# Fitting a minibinder to translation initiation factor IF-1

A loop tyrosine stands out in the binding site on translation initiation factor IF-1, a small protein that helps bacteria begin protein synthesis. Its ring shares the site with a proline, a leucine, an isoleucine and several polar or charged residues.

Target sequence: MPRKARYREREKEGEGKKKETIEADGTIIKALPNAMFRVRLDTGHEVLAHISGKMRVYYIRILLGDRVRVELSPYDLTRGRITYRYK

Starting minibinder, 93 residues: MSEEELEEELVELIAKVKGKGIPMTMKALKRLARIFVKSGRAAKKFGLTEEQGLKLFEAVAKMVYKNFPKKYEKELPPKIEVAREYFKKILKQ

The binder met the target mainly through helices 2 and 3. Each design added one substitution to the best sequence so far, called the reference. Nothing was measured experimentally; all structures and binding effects were computational predictions.

## 1. K38H

Binder K38, in helix 2, lay against target Y75 and was changed to histidine. According to the prediction, the K38H variant bound worse than the reference. It could not be placed reliably on the target. Histidine may have lacked the reach of lysine, whose flexible chain can lie along an aromatic ring.

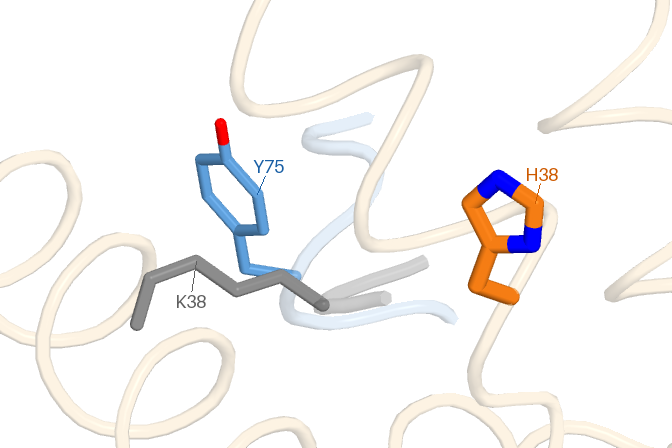
K38H overlaid on the reference pose near target Y75, with the old side chain gray, the new one orange and target residues blue. These views use one predicted model apiece and draw its polar contacts as dashes; the text goes by what most predictions agree on, which may be fewer bonds.

## 2. L56I

Isoleucine replaced binder L56, a helix 3 residue that only grazed target T43. With L56I in place, predicted binding fell. No dependable complex emerged, and so slight an original contact did not explain the loss.

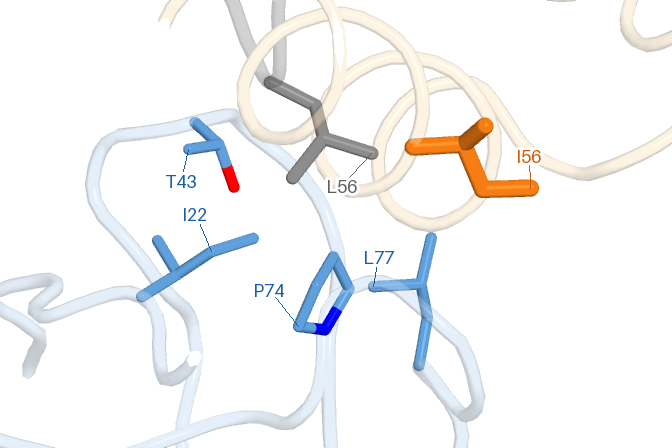
L56I overlaid on the reference pose, with target I22, T43, P74 and L77.

## 3. K38M

Methionine took the place of binder K38 beside target Y75. Our calculations indicated that K38M disfavored complex formation. The binder's placement was uncertain. Methionine is long and flexible but uncharged, so reach alone was apparently insufficient.

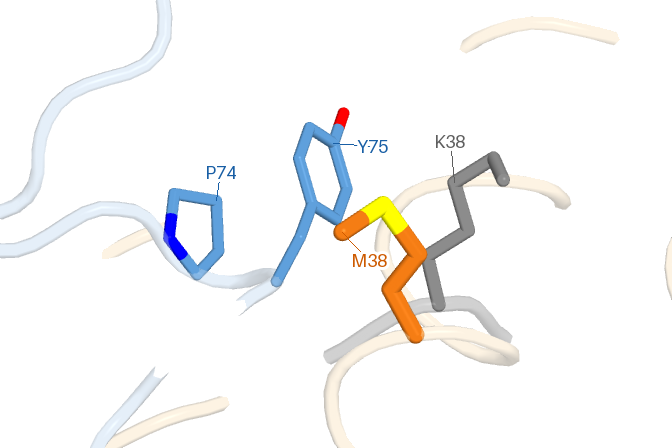
K38M overlaid on the reference pose, with target P74 and Y75.

## 4. K55H

Binder K55, which rested on target T43 from helix 3, became histidine. Relative to the reference, K55H made a poorer predicted binder. Its contacts could not be assigned, but a shorter, stiffer side chain may have been unable to settle against the threonine.

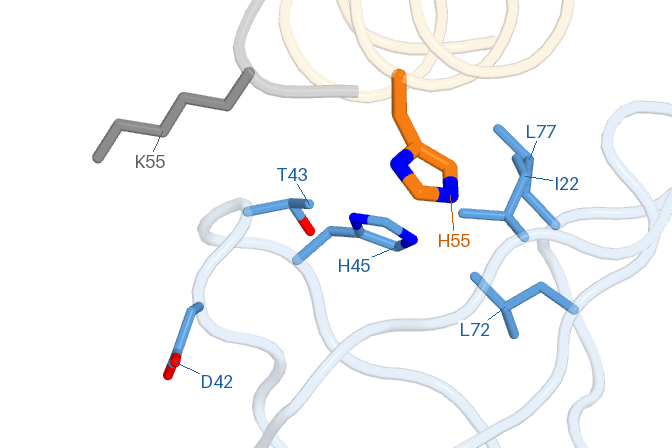
K55H overlaid on the reference pose, with target I22, D42, T43, H45, L72 and L77.

## 5. K38W

This design exchanged binder K38, the partner of target Y75, for tryptophan. The computed verdict on K38W was a probable impairment. No trustworthy arrangement was found. Aromatic rings can stack, but need suitable spacing and angles, which this position perhaps did not offer.

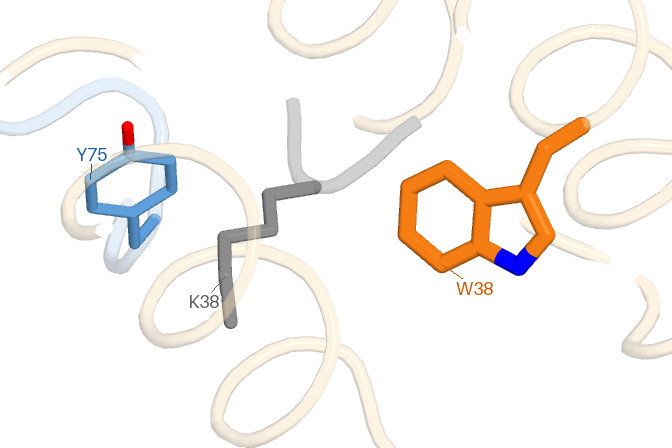
K38W overlaid on the reference pose, with target Y75.

## 6. R31I

Binder R31 in helix 2 formed a salt bridge with target E20 and was changed to isoleucine. In predicted standing, R31I underperformed the reference, which remained the starting sequence. The binding geometry was unresolved, but isoleucine cannot pair with a carboxylate, making the missing charge a likely cause.

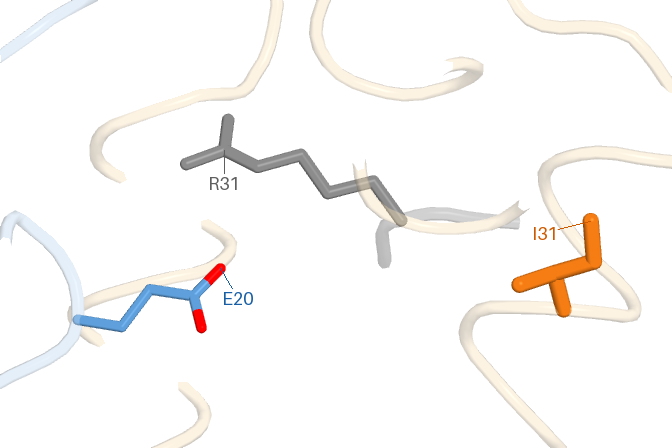
R31I overlaid on the reference pose, with target E20.

## 7. A59L

Binder A59 in helix 3, which scarcely reached target I22, was enlarged to leucine. According to the prediction, the A59L variant bound far better, and it became the reference.

L59 nestled against I22 and A24 on a target strand. Elsewhere, binder L48 gained contact with target L77, while binder V60 no longer packed against target I22. Leucine probably filled space that alanine's methyl group had left empty, shielding nonpolar surface from water.

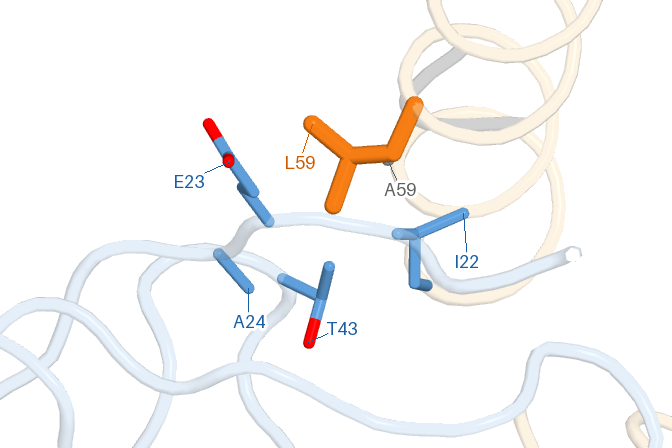
A59L with target I22, E23, A24 and T43.

## 8. L56I

In the A59L reference, binder L56 leaned on target L77, and isoleucine was tried in this setting. With L56I in place, predicted binding fell sharply. No convincing bound position was obtained. The two residues are equal in size, so both losses with isoleucine suggested a problem of shape: it branches nearer the backbone and suits a helix less well.

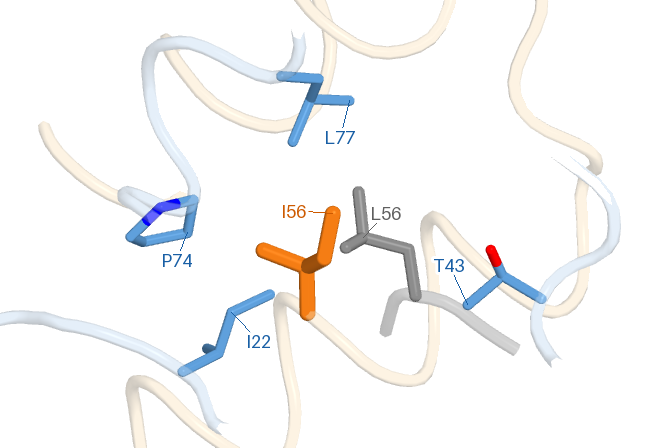
L56I overlaid on the reference pose, with target I22, T43, P74 and L77.

## 9. K38I

Binder K38, still against target Y75, became isoleucine. Our calculations indicated that K38I strongly disfavored complex formation. The model was too uncertain to show contacts. Isoleucine removed both charge and flexibility, and either could have mattered.

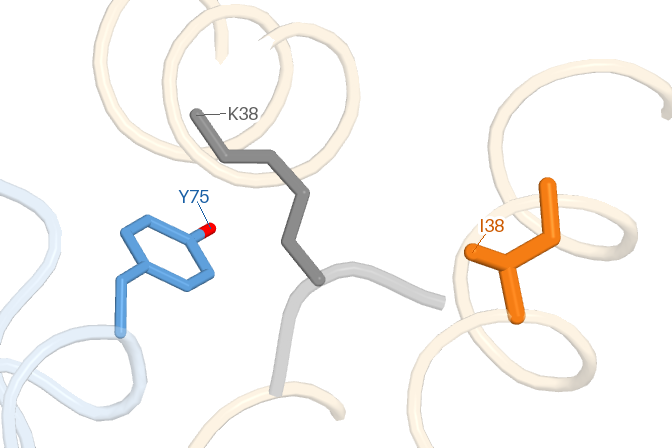
K38I overlaid on the reference pose, with target Y75.

## 10. V60K

Lysine replaced binder V60, which lightly brushed target I22 and P74 from helix 3. Relative to the reference, V60K made a much poorer predicted binder. The binder adopted a different pose, with K60 just skimming target P74. A long, charged side chain was probably hard to accommodate beside this nonpolar patch.

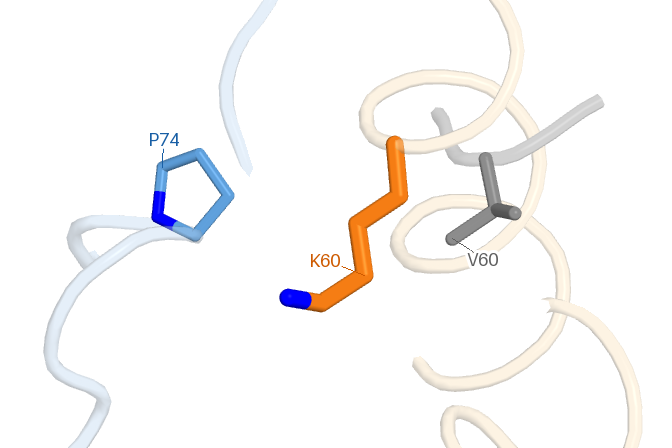
V60K near target P74, with the previous binder overlaid on the new pose.

## 11. F46I

Binder F46 in helix 2 contacted target H45, L77 and T78, and was changed to isoleucine. The computed verdict on F46I was a probable improvement, and F46I/A59L became the reference.

I46 kept target H45 and L77 but gave up T78. Binder A42 now packed against target L77, while binder L48 ceased to. The smaller side chain may have let helix 2 sit more comfortably, although the contacts alone did not establish why.

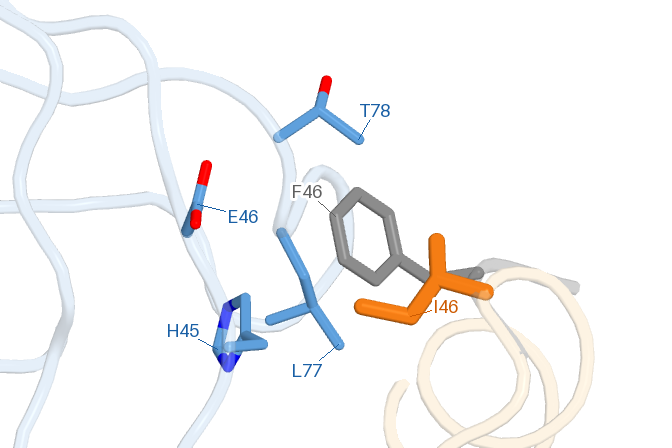
F46I with target H45, E46, L77 and T78.

## 12. I35Q

Binder I35 in helix 2 lay against target E20 and became glutamine. In predicted standing, I35Q fell far below the reference. The pose changed, and Q35 had no consistent target partner. Glutamate has a short hydrocarbon stem, which isoleucine may have covered better than a polar amide could.

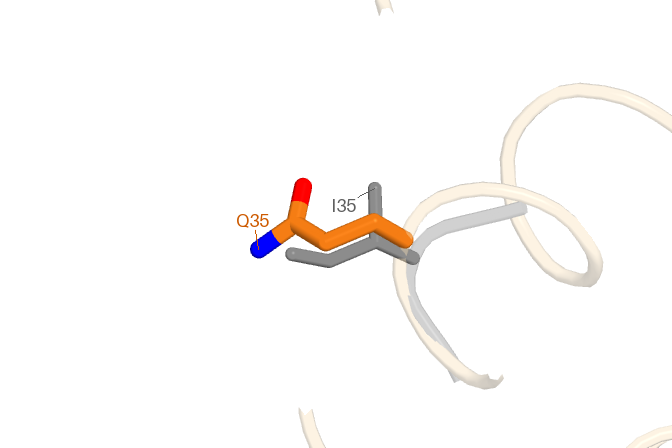
I35Q with the previous binder overlaid on the new pose and no target residue near enough to draw.

## 13. I46P

Proline replaced binder I46, which sat against target H45 and L77. According to the prediction, the I46P variant bound far worse than the reference. P46 held no lasting contact, and binder S39 lost its packing against target Y75. Proline lacks the backbone NH used in helical hydrogen bonds, so it may have distorted helix 2.

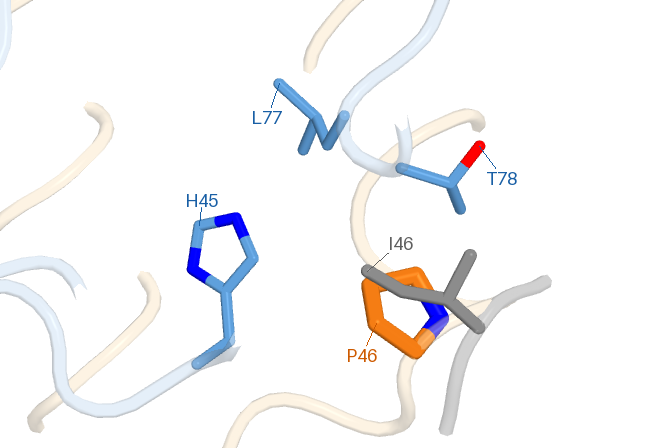
I46P with target H45, L77 and T78.

## 14. N67K

Binder N67 in helix 3 touched target K18 and hydrogen-bonded to the backbone of target K19; here it became lysine. With N67K in place, predicted binding stayed about level, and the reference was retained. K67 made only glancing contact with target K17, K19 and E20, suggesting that the hydrogen bond was dispensable.

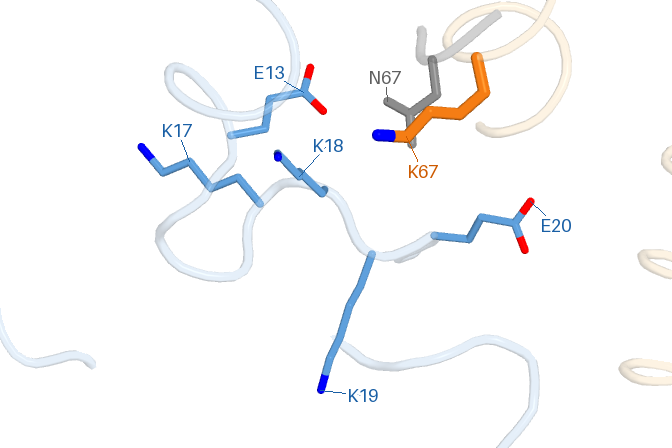
N67K with target E13, K17, K18, K19 and E20.

## 15. K38F

Binder K38, alongside target Y75, was changed to phenylalanine. Our calculations indicated that K38F strongly disfavored complex formation.

F38 still met the tyrosine, and binder V60 regained packing with target I22. However, binder S39 lost target Y75, and binder N67 no longer packed against target K18. The ring may have unsettled the wider fit. All the replacements at position 38 lacked lysine's dependable positive charge, a plausible common cause.

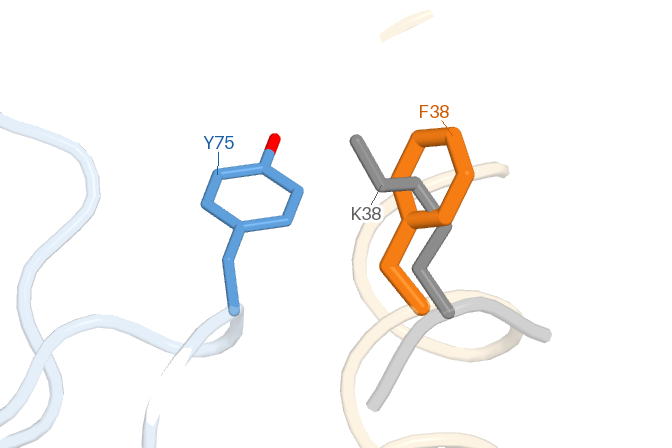
K38F with target Y75.

## 16. L56F

Binder L56, resting on target L77, was enlarged to phenylalanine. Relative to the reference, L56F made a roughly equivalent predicted binder and was not carried forward. F56 reached target I22, P74 and L77, but binder A42 lost its contact with L77. The gains and the loss may have cancelled.

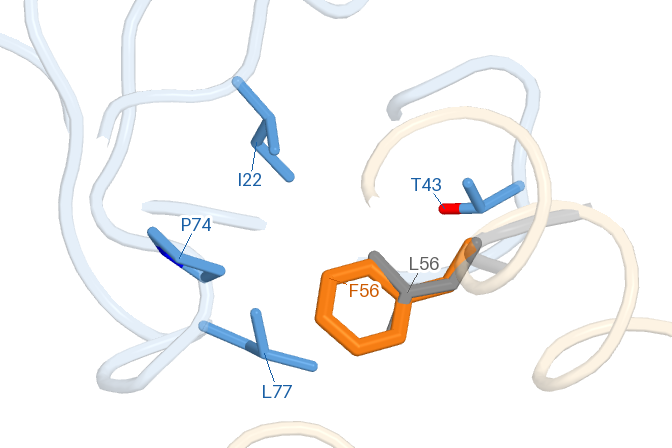
L56F with target I22, T43, P74 and L77.

## What the target wants from a binder

The best design was F46I/A59L, which had a confidently modelled interface and was predicted to bind far better than the start.

Final sequence: MSEEELEEELVELIAKVKGKGIPMTMKALKRLARIFVKSGRAAKKIGLTEEQGLKLFELVAKMVYKNFPKKYEKELPPKIEVAREYFKKILKQ

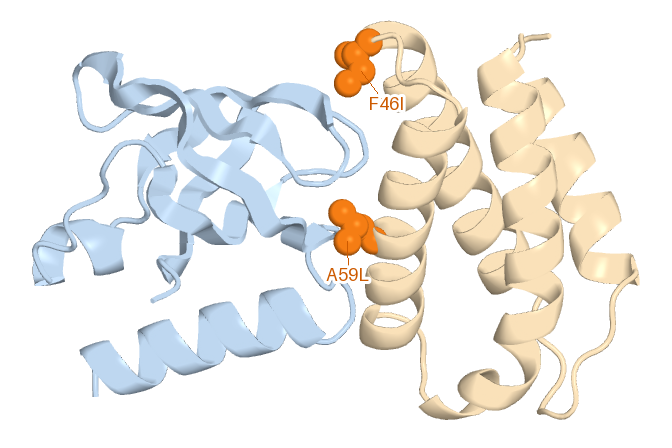
The final complex, with the target pale blue, the binder pale orange and the F46I/A59L side chains as orange spheres.

The predictions favored well-fitted nonpolar side chains over target I22, A24, P74 and L77. Leucine at binder position 59 brought the largest gain, and isoleucine was preferred to phenylalanine at 46, against target H45 and L77. Binder position 56 accepted leucine or phenylalanine. Binder M63 spanned target E20, T21, I22 and P74, but was never varied.

Around this patch, the predictions favored keeping binder K38 against target Y75, binder K55 against target T43, and binder R31 and I35 at target E20. Binder position 67 tolerated asparagine or lysine. They disfavored aromatic or nonpolar replacements at 38, histidine at 55, isoleucine at 31 or 56, glutamine at 35, lysine at 60 and proline at 46.